# Editing a helical minibinder against FliT

We start with a minibinder of 78 residues in three helices, set against the bacterial flagellar protein FliT.

The target sequence: MLHKGLQKEIIKELCTINKNIVDVLEKDDLDAIKSLSEKYQRAMKCLTDSGPITDPDQHQPVSDLNKIILRTCKLLEEKKNQILNRLIKTDKAKKCANAYENNVSGGR

The starting design: SERRLREILRFLRKILIMARAYNRGYRRALGLPEEEEEEEEAEEAEEAAEEDEDDPEDRREARAVGLRAGSLVAALAQ

Predicted structure:
Amino acid sequence: MLHKGLQKEIIKELCTINKNIVDVLEKDDLDAIKSLSEKYQRAMKCLTDSGPITDPDQHQPVSDLNKIILRTCKLLEEKKNQILNRLIKTDKAKKCANAYENNVSGGR
Amino acid sequence: SERRLREILRFLRKILIMARAYNRGYRRALGLPEEEEEEEEAEEAEEAAEEDEDDPEDRREARAVGLRAGSLVAALAQ
Repeated sequence: MLHKGLQKEIIKELCTINKNIVDVLEKDDLDAIKSLSEKYQRAMKCLTDSGPITDPDQHQPVSDLNKIILRTCKLLEEKKNQILNRLIKTDKAKKCANAYENNVSGGR
Repeated sequence: SERRLREILRFLRKILIMARAYNRGYRRALGLPEEEEEEEEAEEAEEAAEEDEDDPEDRREARAVGLRAGSLVAALAQ
């Protein structure tokens, strides 16, 4: 069902996407992360392309959304670092076992 | 597996680049302190060390999102 305010719907969708990201990070669900990443990029672009918030009723929802994005960003940073640490250990093992000169990711 | 972890990381970075750009644009529009700018410089140094992983088009689109985020939230600063 179509809603009257596209901006209002996008704000609500972004709130949902951020909540789903938190759940997915705990589960290491690649397909879900990929889907959420695509939705996140589209919704974020749509929201910021929509122009200034003109509906005063949306001021509080946008303020709440900004807090959610900031918190979700911190959780994403933590998860990224966890994955990077695991990849760094793998790269060190490959480097010790055998130099793989054509693989730049392994060269470090 | 390593391949699965790299795919997860790739998509996490796509989300992060957008979220960071939005947060930067939002905070700049509200006149928030330079304290965030110092953190941004540290993040840029770390990202420069990993720059090969970022798609240049993603970086360009994130910059646009950051600029427009300031316009989006301007009324909240009133």

All the structures and binding effects we discuss are computed predictions, not measurements.

The binder's first helix supplies most of the interface. Its Ile8, Leu12, Ile15 and Leu16 form a nonpolar stripe against FliT's helices, while its Tyr22 reaches target Met44, Asn66 and Ile69. The second helix makes little contact. The third extends toward the target loop around Ile53 and the neighboring helix bearing His59 and Val62. We compare each new design with the best one so far, the parent sequence.

## L76Q

Binder Leu76, on the third helix, rests against target His59 and Val62. With glutamine here, the design ranks about level with the parent sequence. Gln76 keeps both neighbors and adds a hydrogen bond to the backbone of His59, so the site seems to accept a polar side chain without rewarding it. We keep leucine.

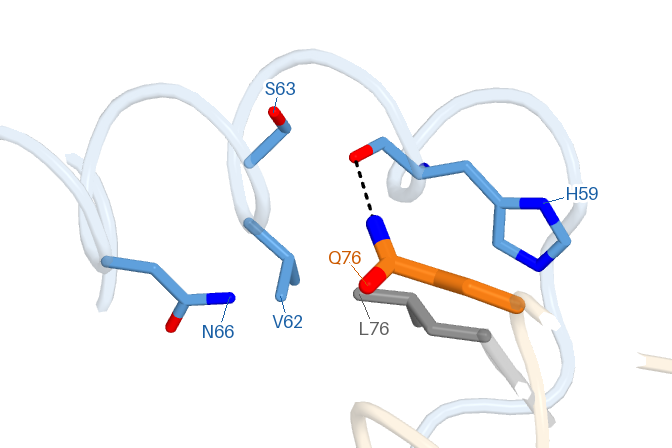
L76Q beside target His59, Val62, Ser63 and Asn66, with the old side chain gray, the new one orange and target residues blue. Dashes in these pictures mark polar contacts in a single prediction; some don't hold up in repeat predictions, and the text doesn't count them.

## E61Q

Binder Glu61 forms a salt bridge with target Lys45, and glutamine removes its charge while preserving its shape. Predicted affinity is essentially unchanged, and the parent sequence stays. Gln61 has no lasting contact with FliT, suggesting that the bridge contributes little, as is common when water competes for charged groups.

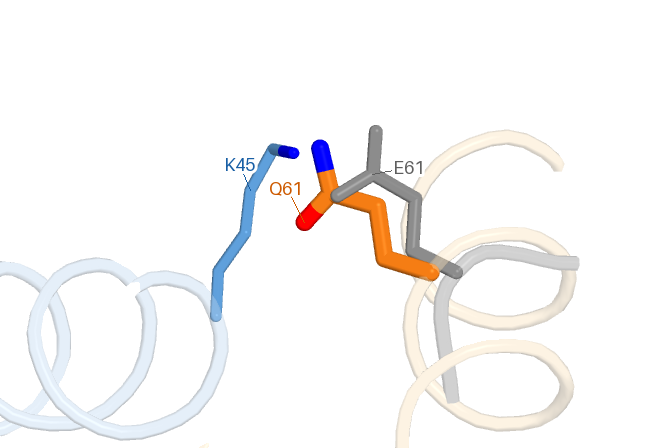
E61Q and target Lys45.

## R6Y and N23Y

Here two residues on the first helix become tyrosine: Arg6, which touches target Leu87, and Asn23, which touches target Leu70. The design comes out behind in the prediction and is set aside.

The binder now sits differently, with Tyr6 against target Lys80, Ile83 and Leu84, and Tyr23 against target Val62 and Asn66. The rings may not fit the original arrangement, but we cannot say which edit is responsible.

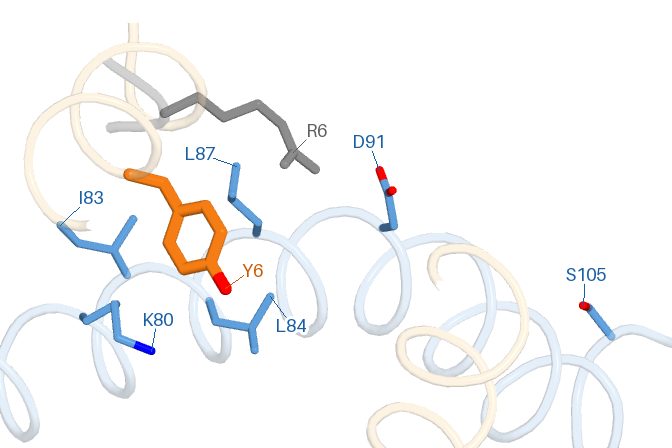
R6Y with target Lys80, Ile83, Leu84 and Leu87.

## Y26F

Binder Tyr26 lies against target Asn66, and phenylalanine takes away only its hydroxyl. The ranking hardly moves, so tyrosine stays. Phe26 meets the same asparagine, which suggests that the ring alone is enough for this contact.

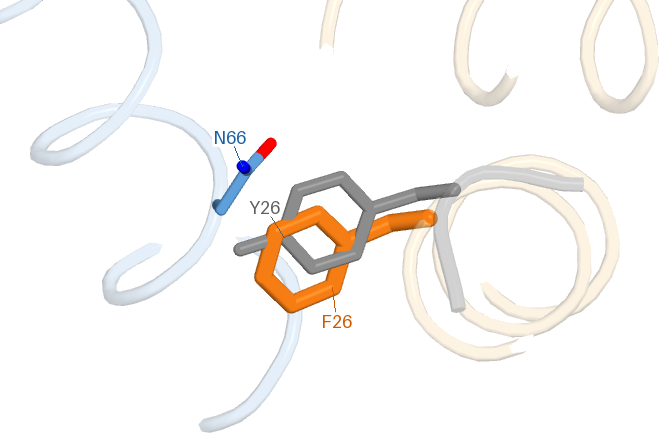
Y26F next to target Asn66.

## F11Y

Now we add a hydroxyl to binder Phe11, which covers target Leu30, Lys34 and Ser37. This design comes out even with the parent sequence in the prediction and is not kept. Tyr11 covers the same residues, and its hydroxyl apparently finds nothing useful to do.

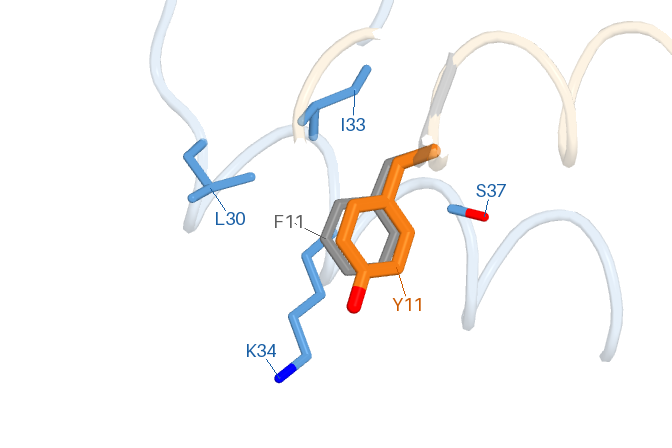
F11Y among target Leu30, Ile33, Lys34 and Ser37.

## N23Q and R68H

Binder Asn23, beside target Leu70, lengthens to glutamine. Binder Arg68, which touches target Thr48 and forms a salt bridge with Asp49, becomes histidine. Together the edits are expected to reduce affinity, and we drop them.

Gln23 reaches target Ile69 as well as Leu70. His68 meets target Leu47 and Thr48 but makes no salt bridge, and the backbone hydrogen bond between binder Leu72 and target Ile53 disappears. Those losses might matter, although we cannot separate the two edits.

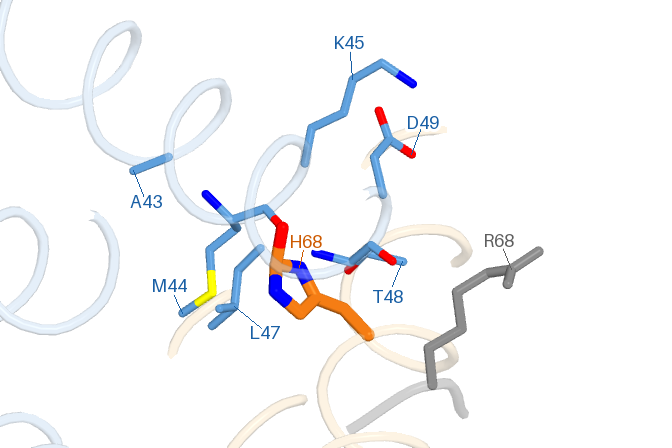
R68H near target Leu47, Thr48 and Asp49.

## L72Y

Binder Leu72 touches target Leu47 and Ile53, sharing a backbone hydrogen bond with the latter. With tyrosine in its place, the design is expected to be a stronger binder, and it becomes the parent sequence.

Tyr72 gives up the hydrogen bond but retains both neighbors and extends to target Val62. Nearby, binder Arg68 trades its salt bridge for a hydrogen bond to the backbone of target Thr48. The larger side chain may span this nonpolar patch better in this setting, or the benefit may come from the adjustments around it.

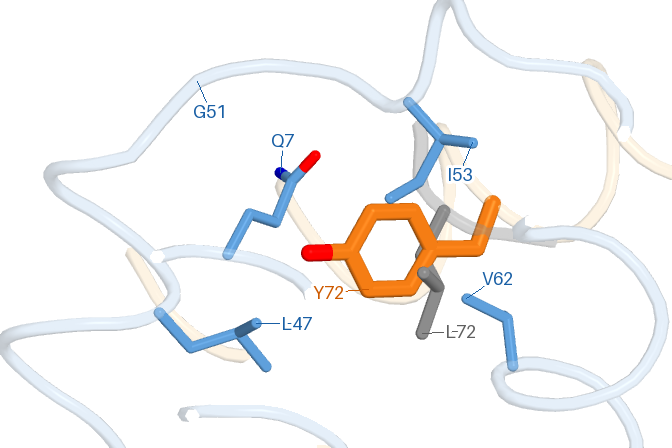
L72Y with target Leu47, Gly51, Ile53 and Val62, the old binder overlaid on the new pose.

## F11W

In the new parent sequence, binder Phe11 contacts target Leu30, Ile33, Lys34 and Ser37. Enlarging it to tryptophan leaves predicted binding much the same, and we retain phenylalanine. Trp11 loses the two nonpolar partners, while its backbone forms a hydrogen bond to Ser37. Perhaps the changes offset each other.

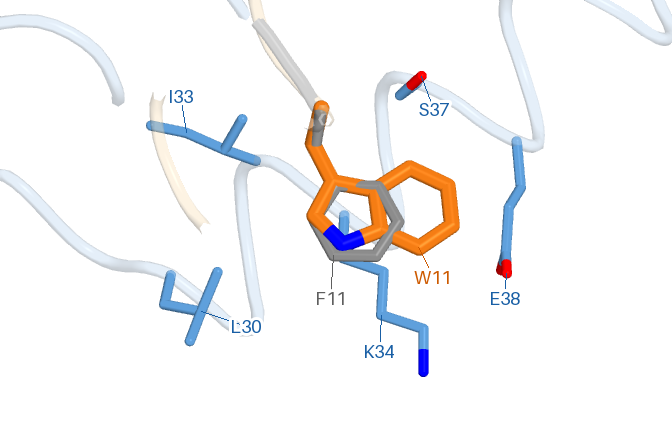
F11W alongside target Leu30, Ile33, Lys34 and Ser37.

## E7G and R20Q

Binder Glu7, which leans on target Leu30, becomes glycine. Binder Arg20, paired with target Glu77 but also near the positive Lys80, becomes glutamine. The design ranks alongside the parent sequence, which stays.

Gly7 has no persistent contact, and Gln20 only grazes target Cys73 and Glu77. Neutralizing position 20 removes an attraction and a repulsion together, which could explain why so little changes.

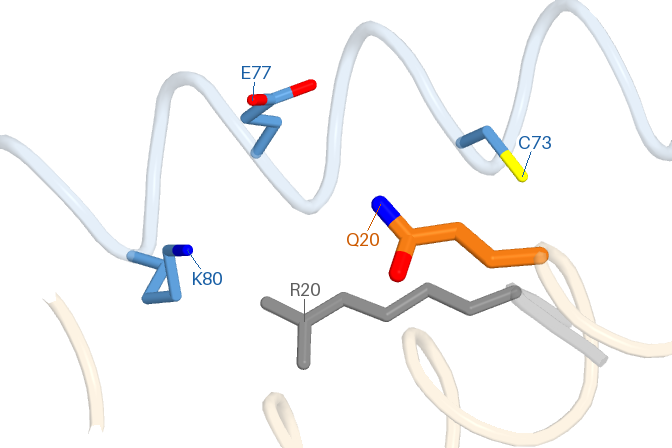
R20Q facing target Cys73, Glu77 and Lys80.

## Y22F and Y72L

Binder Tyr22 touches target Met44 and Ile69 and forms a hydrogen bond with Asn66. It becomes phenylalanine, while binder Tyr72, against target Leu47, Ile53 and Val62, returns to leucine. The prediction is roughly a tie, and neither edit is kept.

Phe22 lacks the hydrogen bond but nestles against target Met44, Leu65 and Ile69, while Leu72 touches target Thr48. Since tyrosine at 72 helped on its own, either Phe22 compensates for its removal or that advantage depends on context.

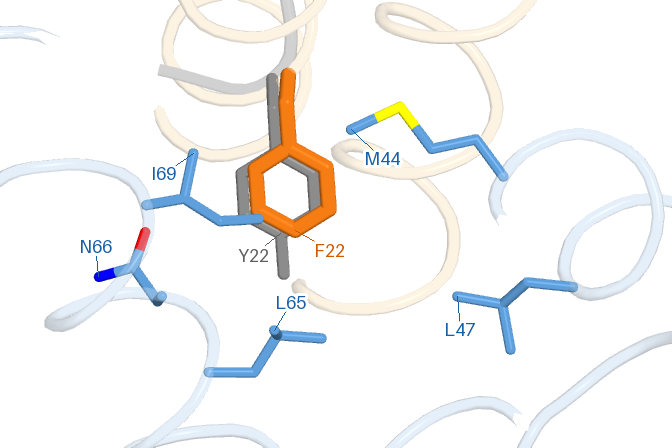
Y22F with target Met44, Leu65, Asn66 and Ile69.

## E2L and Y22W

Binder Glu2, which touches target Leu87 and pairs with Lys94, becomes leucine. Binder Tyr22, among target Met44, Asn66 and Ile69, becomes tryptophan. Expected affinity holds steady, and so does the parent sequence.

Leu2 meets target Leu87 and Thr90, without the salt bridge. Trp22 preserves a hydrogen bond to target Asn66 and also reaches Leu47 and Leu65. There seems to be room for a larger ring, though the pair brings no net gain.

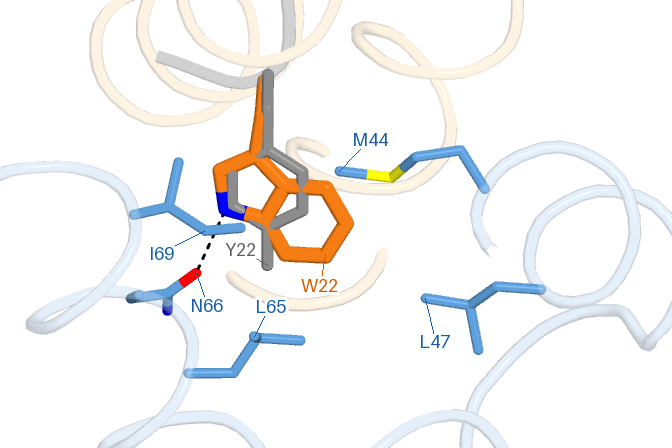
Y22W amid target Met44, Leu47, Leu65, Asn66 and Ile69.

## L76F

Binder Leu76 now lies against target His59 and Ser63, and we replace it with phenylalanine. The design ranks about the same and is not carried forward. Phe76 spreads across target Ile53, Thr54, Asp55, Gln58, His59 and Val62. Much of that surface is polar, so covering it with a hydrophobic ring may earn little.

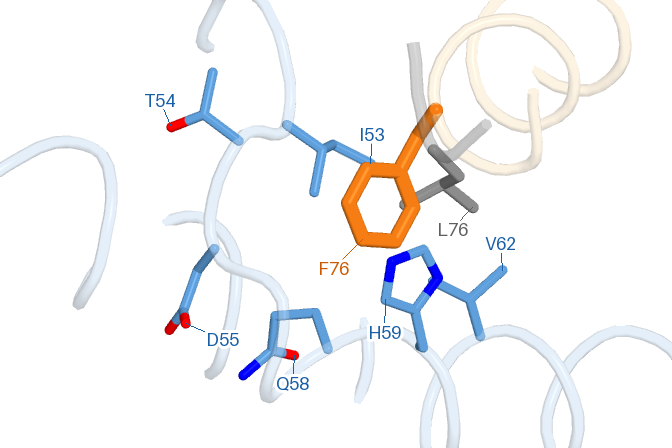
L76F with target Ile53, Thr54, Asp55, Gln58, His59 and Val62, the old binder superimposed on the new pose.

## L16F

Binder Leu16, in the first helix's nonpolar stripe, contacts target Leu76, Glu77 and Lys80. The phenylalanine version is expected to be a weaker binder, so leucine remains.

Phe16 exchanges target Lys80 for Cys73. Its neighbors shift too: binder Leu12 loses target Leu76 and Lys80, and binder Leu9 loses target Ile83. The rigid ring probably disturbs the fit along the stripe.

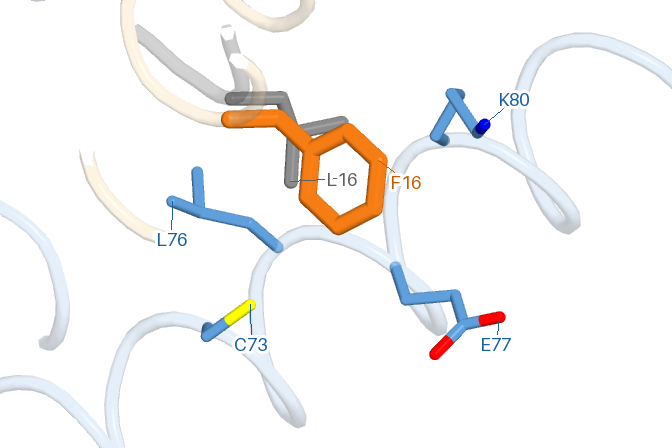
L16F against target Cys73, Leu76, Glu77 and Lys80.

## Y22I and A64L

Isoleucine replaces binder Tyr22, the partner of target Met44, Asn66 and Ile69, and leucine replaces binder Ala64, next to target Thr48. This design ranks lower and is discarded.

Ile22 holds on to Met44 and Ile69 but loses Asn66, and Leu64 finds no stable partner on FliT. A short, branched side chain may fill the ring's space poorly, though A64L could also be responsible.

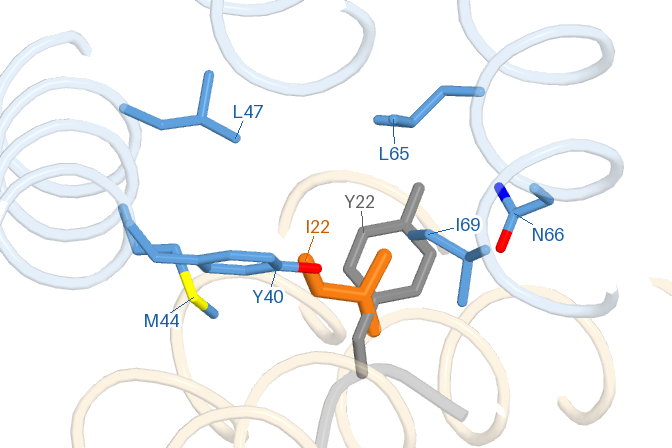
Y22I near target Met44, Leu65, Asn66 and Ile69.

## R20K

Binder Arg20 forms its salt bridge with target Glu77, close to target Lys80, and lysine preserves the positive charge. The design comes out far behind in the prediction, and we keep arginine.

Lys20 has the same charged neighbors and also touches target Cys73, while binder Leu12 loses target Leu76 and Lys80. These contacts do not explain so large a drop, especially as glutamine was tolerated here alongside E7G.

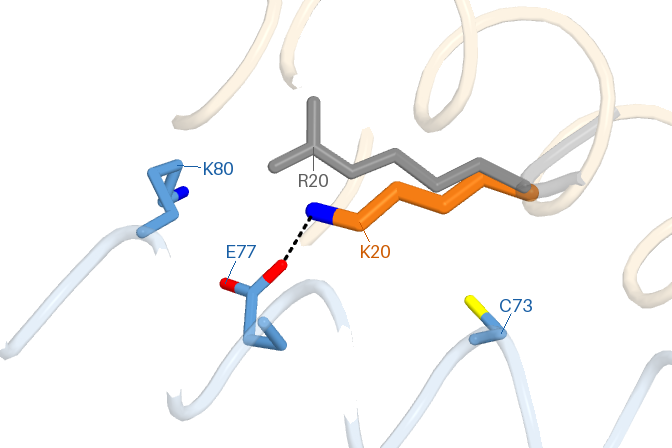
R20K beside target Cys73, Glu77 and Lys80.

## Y22N

This time binder Tyr22, spanning target Met44, Asn66 and Ile69, changes alone, to asparagine. The edit is expected to reduce affinity and is not kept.

Asn22 reaches only Met44. Designs with phenylalanine or tryptophan here hold their rank, whereas those with isoleucine or asparagine fall. That pattern suggests a need for aromatic bulk, although only asparagine is tested without a second edit.

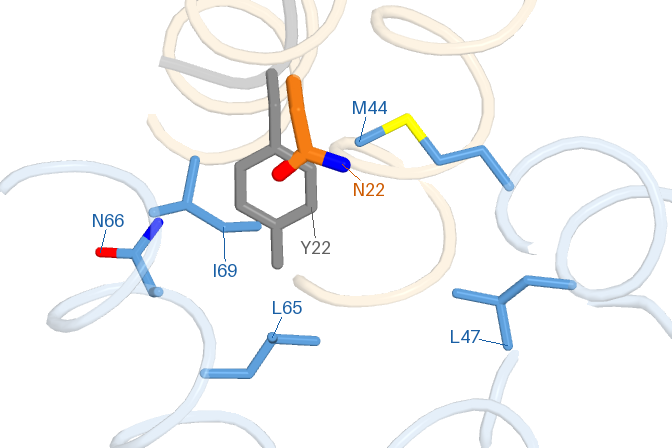
Y22N with target Met44, Asn66 and Ile69.

## F11D and R68W

Binder Phe11, over target Leu30, Ile33, Lys34 and Ser37, becomes aspartate. Binder Arg68, along target Thr48, Gly51 and Pro52, becomes tryptophan. The ranking is about unchanged, and the parent sequence stands.

Asp11 touches only target Lys34. Trp68 settles against target Leu47, Thr48, Ile53 and Val62, with a hydrogen bond to the backbone of Gly51. A gain at one site may mask a loss at the other, or both edits may be nearly neutral.

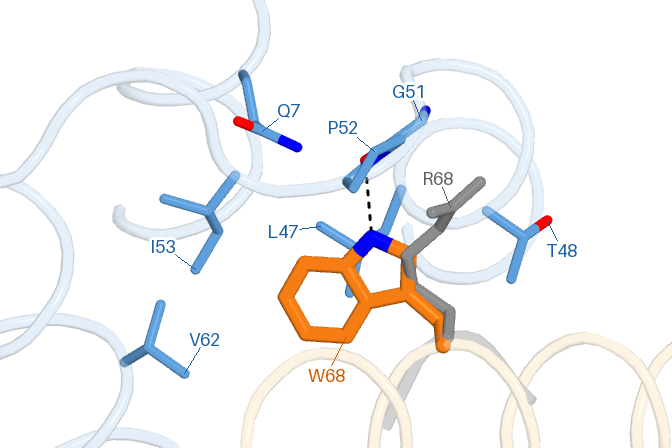
R68W among target Leu47, Thr48, Gly51, Pro52, Ile53 and Val62.

## A69L and A77L

Binder Ala69 and Ala77, both on the third helix, make no sustained contact with FliT. Changing both to leucine is expected to enhance affinity, and this design becomes the parent sequence.

Leu69 reaches target Met44 and Leu47, while Leu77 meets target His59, Val62, Ser63 and Asn66. Leucine suits a helix and probably buries surface that alanine is too short to reach. The credit belongs to the pair, since neither edit is tested alone.

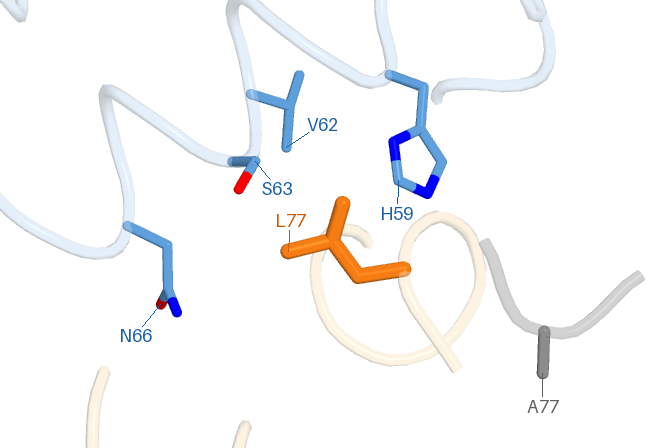
A77L with target His59, Val62, Ser63 and Asn66, the old binder overlaid on the new pose.

## What FliT wants from a binder

The best design overall carries L72Y, A69L and A77L: SERRLREILRFLRKILIMARAYNRGYRRALGLPEEEEEEEEAEEAEEAAEEDEDDPEDRREARAVGLRLGSYVAALLQ

It ranks far higher than the starting design, and its interface is predicted with confidence.

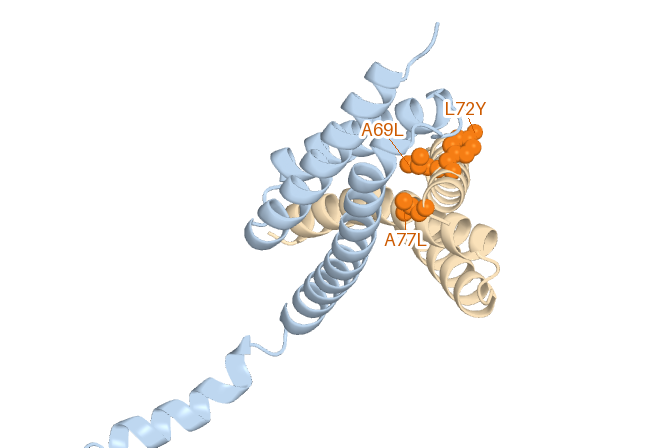
The whole final complex, with FliT pale blue, the binder pale orange and side chains that differ from the start as orange spheres.

The predictions favor keeping the first helix's aliphatic stripe, with Ile8, Leu12, Ile15 and Leu16 facing the target surface around Ile33, Tyr40, Leu76 and Ile83. At binder position 22 they favor an aromatic ring near target Asn66 and Ile69. The predicted gains come from the third helix, where tyrosine at 72 and the leucine pair at 69 and 77 extend coverage around target Met44, Leu47 and Val62.

Extra bulk is not always rewarded: it brings no predicted benefit at binder positions 11 or 76, while the charge at 61 and the hydroxyl at 26 appear dispensable. The predictions argue against phenylalanine at 16, small nonaromatic residues at 22 and especially lysine at 20. They also suggest caution in enlarging binder Asn23, though that evidence comes only from paired edits.